Substitutions in a minibinder against an Actinoplanes DUF7674 family protein

The starting design is an 84-residue helical minibinder that lays its first and third helices against a DUF7674 family protein from Actinoplanes, or possibly one domain of it. All structures and binding changes here come from computational modelling, and none is measured.

Target: MSDYVPSPVAVAAMRRLVASVAGTGPILEEHVNDNDEVLPHLLIADLRRWFVDAVVAGNARGVTDFLAAIEVLYASEDPDTRNVMEVSFMEDLLALPDANEQAAIEVLQLRAGPRTREGLIATYTYLHPPGDEARPAS

Starting design: MSARESFRRFRRYWAKLKEIKRAARSDPNISEEELEEFIAILEEMIRALKAEGSELSAIYERAVEKALEKLRERLERARRRRRR

Predicted starting complex, target first:
């Protein structure tokens, strides 16, 4: 019943992310086995969880590789790929983070590449627009 | 409805969907009653996703519809074997 058709460019970008980050392959395998296709917004949500777990576990290589991979996605000229990152990676993460997600946000603030950091700032500003937040806090 | 409320709900749907898929996958002899229960849960989830009507809810709906299709096929095969 859903009319959604995933962007082939976004699908290829998701597969490249997984190929460049050791340990994420089983996530893609399960996703494709379950859905018979790649659904980028849903796959990135699982990869986001993997990233949060990697930060908490102290998987330094995994964190470094993941940050490099998402920088490529944020730099993509494909608007569907950027939208996947903006909505299903960053907005979801920033909307109501738990303690582990807060730790991952701190890693993004300190170590993310420039395009990812620009996306973090833009998404934070969208969720907390100047003037709309202000009554209970100064 | 706030962004926080929307993402909390989508996270809950996704977790429940994964729980059902893993339970069904791990038991090749799952009962017809259990399959019927899972199908009912997914049918309710589809109604909720349709009622939301957002672009993101349509994407989640696609994944739930695929899971529902696979569970229904599994249930129908079990029913045909019993009728024989």
């Amino acid at each position: 019943m859903s009319d959604y058709v995933p962007s082939p460019v976004a699908v290829a970008a998701m597969r490249r992310l997984v190929a460049s980050v050791a340990g994420t392959g089983p996530i893609l395998e399960e996703h494709v086995n379950d859905n018979d296709e790649v659904l980028p917004h849903l796959l990135i949500a699982d990869l986001r969880r993997w990233f949060v777990d990697a930060v908490v576990a102290g998987n330094a290589r995994g964190v470094t590789d993941f940050l490099a991979a998402i920088e490529v996605l944020y730099a993509s000229e494909d608007p569907d790929t950027r939208n996947v990152m903006e909505v299903s990676f960053m907005e979801d993460l920033l909307a109501l983070p738990d303690a582990n997600e807060q730790a991952a946000i701190e890693v993004l603030q300190l170590r993310a590449g420039p395009r990812t950091r620009e996306g973090l700032i833009a998404t934070y500003t969208y969720l907390h627009p100047p003037g709309d937040e202000a009554r209970p806090a100064s | 409805m706030s962004a926080r409320e929307s993402f909390r709900r989508f996270r809950r749907y996704w977790a429940k969907l994964k729980e059902i898929k893993r339970a069904a996958r791990s038991d090749p002899n799952i009962s017809e009653e259990e399959l019927e229960e899972f199908i009912a849960i997914l049918e309710e989830m589809i109604r909720a996703l349709k009622a939301e009507g957002s672009e993101l809810s349509a994407i989640y709906e696609r994944a739930v519809e695929k899971a529902l299709e696979k569970l229904r096929e599994r249930l129908e095969r079990a029913r045909r074997r019993r009728r024989r």

On the binder's first helix, F7 rests against target V87, E91, D92 and A95, and W14 against L42 and D46, while R11, K18, K21 and R25 pair with acidic target side chains. On the third helix, L56, I59 and Y60 together cover target Y4, H41 and L42, and R62, K66 and K70 reach the acidic loop carrying D36 and E37.

Variant 1. The substitution is R4→V, on the first helix, where the arginine lies against target A95 and L96 and hydrogen-bonds to the A95 backbone. Compared with the starting design, it is predicted to be equivalent. Valine keeps the nonpolar contacts without the hydrogen bond, which suggests that bond adds little.

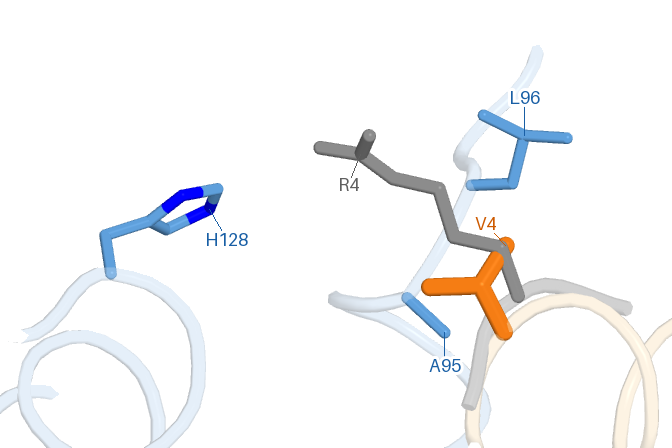
R4→V beside target A95, L96 and H128, with the old side chain gray, the new one orange and target residues blue. Dashes in these pictures mark polar contacts in a single prediction; the text counts only contacts that most of the models share.

Variant 2. S26→A replaces a first-helix serine that has no lasting contact with the target. Computed binding is unaltered. Alanine stays clear of the target too, and although binder R4 slips off target L96, the starting design remains the reference.

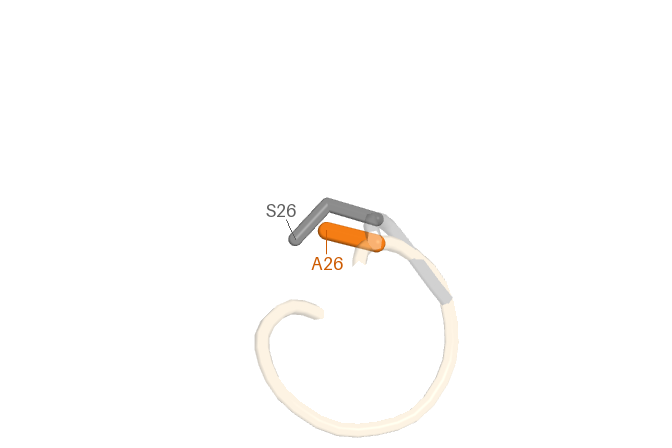
S26→A, with no target residue near enough to draw.

Variant 3. R8→K changes a first-helix arginine that only grazes target L96. The binder's predicted hold is unchanged. Lysine keeps the charge and the same glancing contact, so the target probably sees little difference.

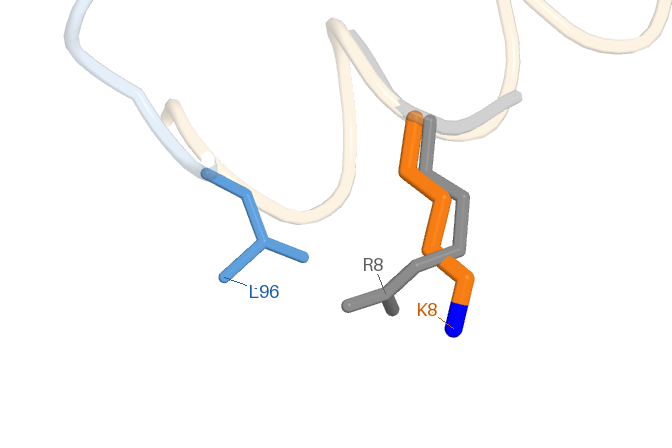
R8→K beside target L96.

Variant 4. E61→K reverses a charge on the third helix, where the glutamate brushes target M1 and S2. The variant is predicted to perform on par with the best design so far. Lysine merely skims S2, and charge seems unimportant this near the rim.

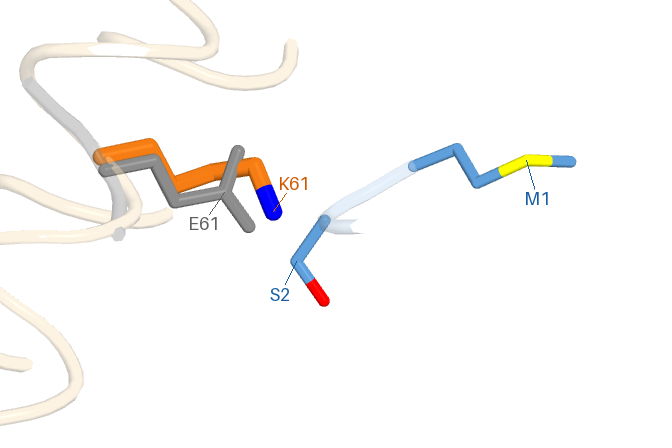
E61→K beside target M1 and S2.

Variant 5. A3→G and R4→E come together, the alanine lightly touching target E91, A95 and L127, and the arginine meeting A95 and L96. Once they are introduced, the modelled binder is neither tighter nor weaker. Glycine leaves the interface, glutamate still lies against A95 and L96, and binder E61 settles against target S2. Like valine, glutamate apparently offers enough carbon for this edge site.

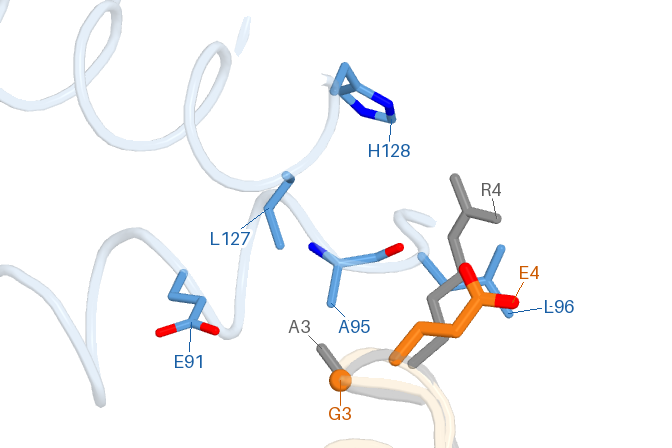
A3→G and R4→E near target E91, A95, L96, L127 and H128.

Variant 6. A63→F replaces a third-helix alanine in faint contact with target N35, L39 and L42. Predicted affinity is severely compromised. The model cannot place this binder reliably, so there are no new contacts to read. A plausible cause is that the gap has room for a methyl group but not a ring, and the substitution is dropped.

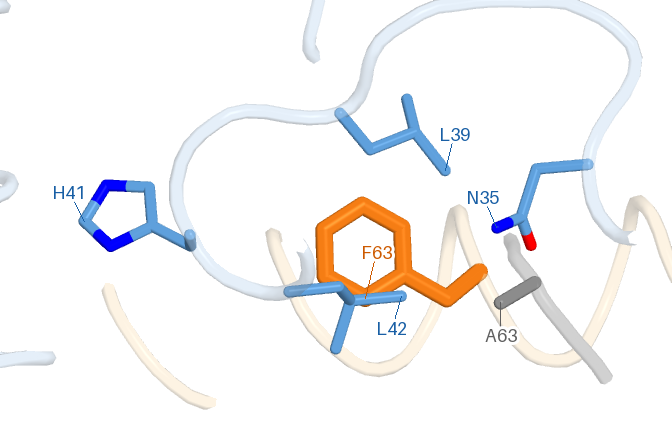
A63→F among target N35, L39, H41 and L42.

Variant 7. R22→E reverses the charge of a first-helix arginine with no persistent target contact in this design. Set against the best design so far, it is computed to be equivalent. The glutamate also stays out of contact, presumably facing solvent, and binder R4 again loses target L96 at no evident cost.

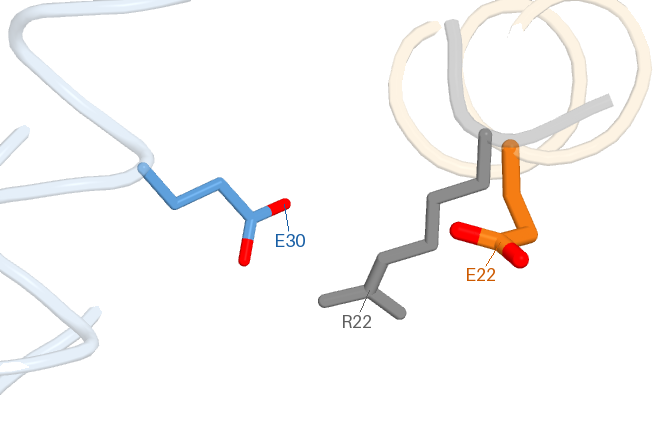
R22→E near target E30.

Variant 8. E61→L revisits the glutamate that brushes target M1 and S2. The calculation gives essentially unaltered binding. Leucine sits more fully against S2, and binder R62 lies closer along target E37. With acidic, basic and nonpolar side chains all comparable, position 61 looks permissive.

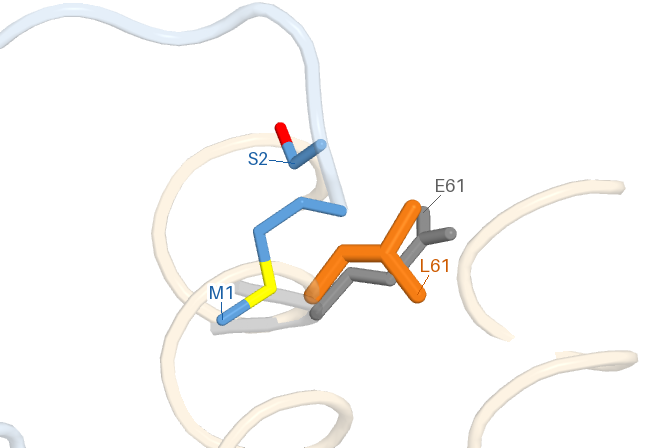
E61→L beside target M1 and S2.

Variant 9. K18→N and Y60→I alter both contacting helices: the lysine forms a salt bridge with target D46, and the tyrosine rests on L42. The predicted hold loosens sharply, and the pair is discarded. Asparagine only brushes target R49, and isoleucine scarcely reaches L42. Neighbouring contacts shift too, with binder W14 no longer resting against D46 and L56 moving from target H41 to V87. The lost charge pair and the thinner cover on L42 could each be responsible.

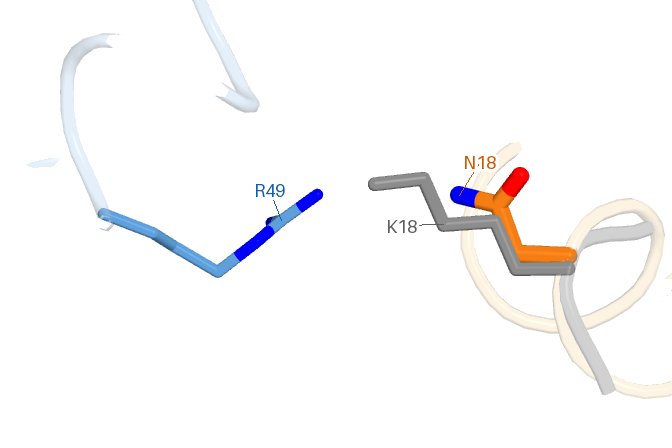
K18→N near target R49, with the old binder laid onto the new pose.

Variant 10. I59→D and R62→M both fall on the third helix. The isoleucine nestles against target Y4, H41 and L42, while the arginine lies along Y4, hydrogen-bonds to its backbone and pairs with E37. The variant is predicted to perform worse than the best design so far. Aspartate hydrogen-bonds to Y4 and the H41 backbone, and methionine meets Y4, P6 and L39, but the E37 salt bridge is gone, as is that between binder K70 and target D36. The new contacts probably cannot repay both the lost pairs and the partial burial of a charge, so neither substitution is kept.

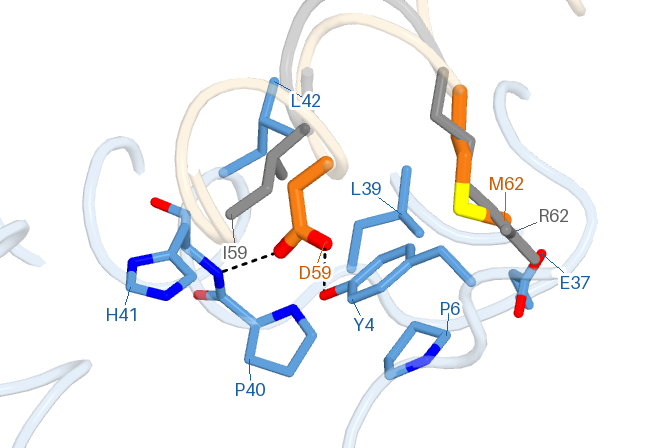
I59→D and R62→M among target Y4, P6, E37, L39, H41 and L42.

Variant 11. R11→Y replaces a first-helix arginine that bridges to target D92 and E101 and hydrogen-bonds to the D92 backbone, despite the like charge of R48 nearby. The design becomes a much weaker binder in the model. Tyrosine finds a hydrogen bond to target R49, and binder A3 and R4 move against target Y126 and L127. A neutral ring apparently cannot stand in for a charged group serving both carboxylates, so R11 stays.

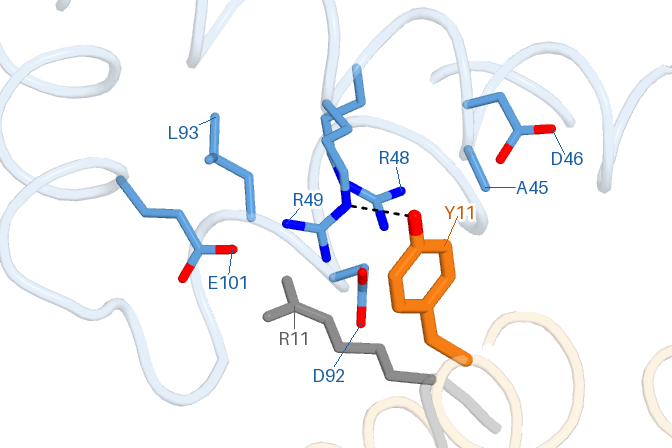
R11→Y among target D46, R48, R49, D92 and E101.

Variant 12. K21→E and R25→V change the far end of the first helix, where the lysine pairs with target D34 and the arginine with E30 and D34. Together they give a badly compromised predicted affinity, and both are set aside. No dependable binding arrangement emerges. Removing positive charge and adding a carboxylate opposite an acidic patch is a likely cause, though the two substitutions cannot be separated.

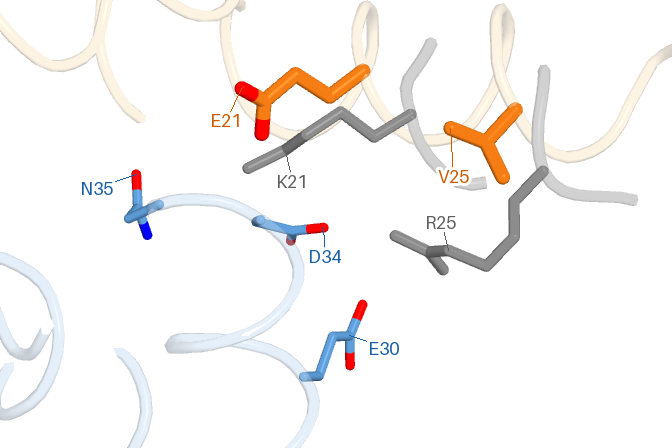
K21→E and R25→V facing target E30, D34 and N35.

Variant 13. R9→L on the first helix and E55→F on the third replace residues that make no regular contact with the target. Compared with the best design so far, the variant is predicted to be better, and both substitutions are carried forward. Leucine remains off the interface, while phenylalanine settles against target Y4 and H41, and binder E61 meets target S2. Extending the ring-lined patch beside binder I59 is the likeliest explanation, but E55→F is not tested alone.

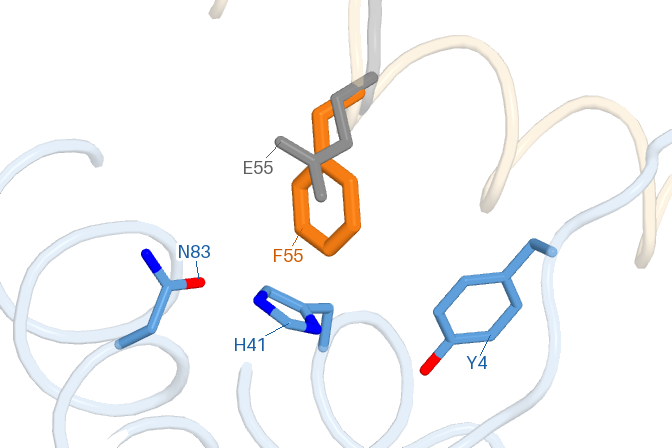
E55→F beside target Y4, H41 and N83.

Variant 14. R62→A, made on this new design, shortens the arginine that engages target Y4 and E37. Computed binding is weaker, so the arginine is retained. Alanine just grazes target S2, and binder E61 and K66 lose close contact with S2 and D36, respectively. The arginine seems valuable for combining a long stem with a charged, hydrogen-bonding tip, and its loss may also explain part of variant 10.

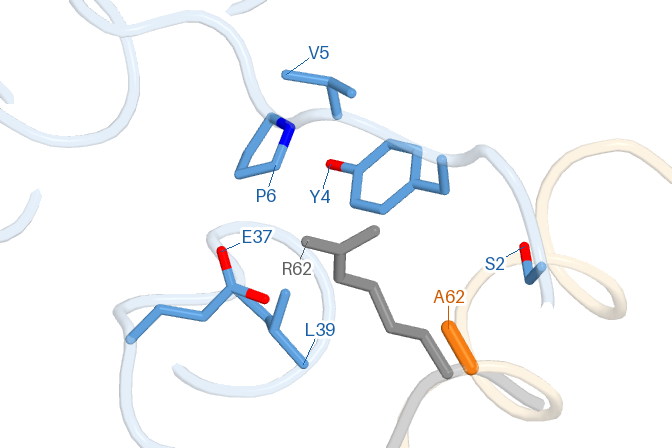
R62→A near target S2, Y4, E37 and L39.

Variant 15. K21→H replaces the lysine that lies against target D34 and forms a salt bridge with it. The predicted hold tightens, making this the best design so far. Histidine keeps the contact without the salt bridge, while binder W14 now reaches target H31 and K18 lies closer against D46. The compact ring may let the helix seat more snugly. A full positive charge thus seems unnecessary here, which points to the added acid or the loss of R25 in variant 12.

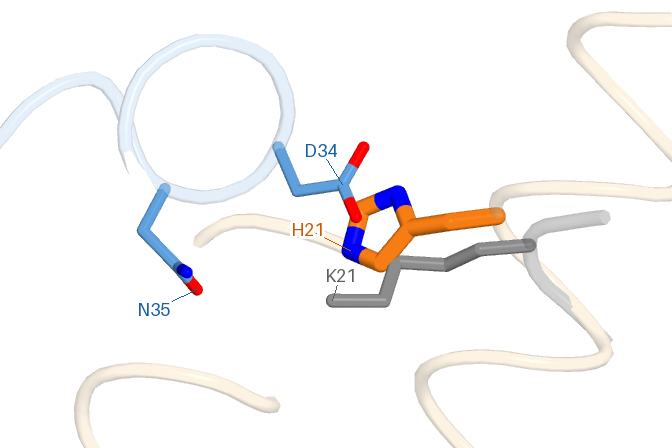
K21→H beside target D34 and N35.

Variant 16. R4→W and W14→S come together. The arginine now touches only target L96, while the tryptophan covers H31, L42 and D46 and hydrogen-bonds to D46. The variant is expected to perform on par with the best design so far, and is not adopted. W4 keeps L96, serine hardly reaches D46, and binder K18 sits less closely against D46 and nearer the like charge of target R49. The contacts do not explain why losing so large a side chain costs so little; compensation by W4 is possible but untested.

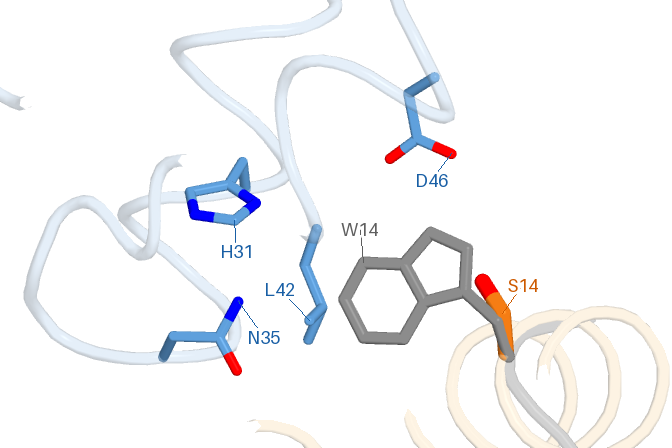
W14→S near target H31, N35, L42 and D46.

Variant 17. R22→K and K66→T alter an arginine that now pairs with target E30 and a third-helix lysine that lies against N35 and pairs with D36. With both introduced, predicted binding is neither tighter nor weaker, and neither is kept. K22 falls out of contact and threonine retains only N35. The lost salt bridges may be expendable because binder R25 and K70 already serve the same acids.

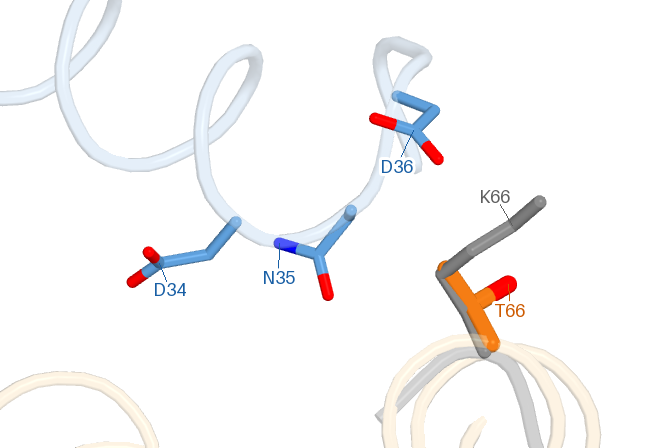
K66→T beside target D34, N35 and D36.

The best design overall is variant 15, carrying R9→L, K21→H and E55→F. It is predicted to bind far better than the starting design, with a confidently modelled interface.

Final design: MSARESFRLFRRYWAKLKEIHRAARSDPNISEEELEEFIAILEEMIRALKAEGSFLSAIYERAVEKALEKLRERLERARRRRRR

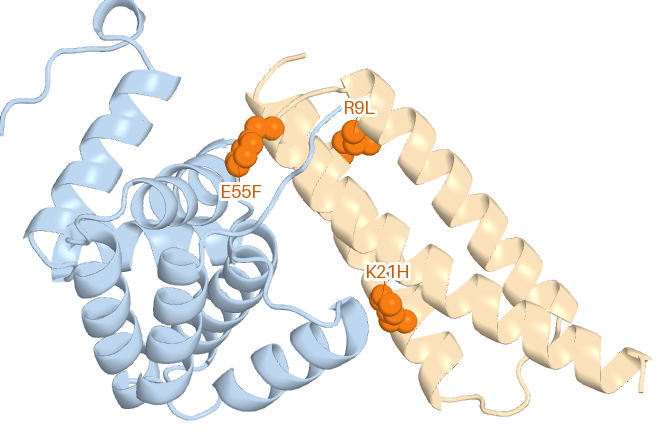
The final complex, with the target pale blue, the binder pale orange and side chains that differ from the start as orange spheres.

The predictions favor a binder that meets this target's acids with well-placed basic side chains and covers its Y4, H41 and L42 patch with nonpolar ones. The clearest single-substitution evidence supports arginine at binder position 11, facing target D92 and E101, arginine at 62, facing Y4 and E37, and histidine over lysine at 21, against D34. Paired substitutions support, less directly, K18 opposite target D46, R25 opposite E30 and D34, and F55, I59 and Y60 over the nonpolar patch. Binder F7, L56 and K70 sit in the interface but are untested, and W14 may matter less than its contacts suggest.

The models also favor keeping binder position 63 small, and caution against acids at 21 or 59 and shorter side chains at 18 and 60, though those warnings come from pairs. Binder positions 3, 4, 8, 22, 26, 61 and 66 tolerate the substitutions tried, with no predicted gain.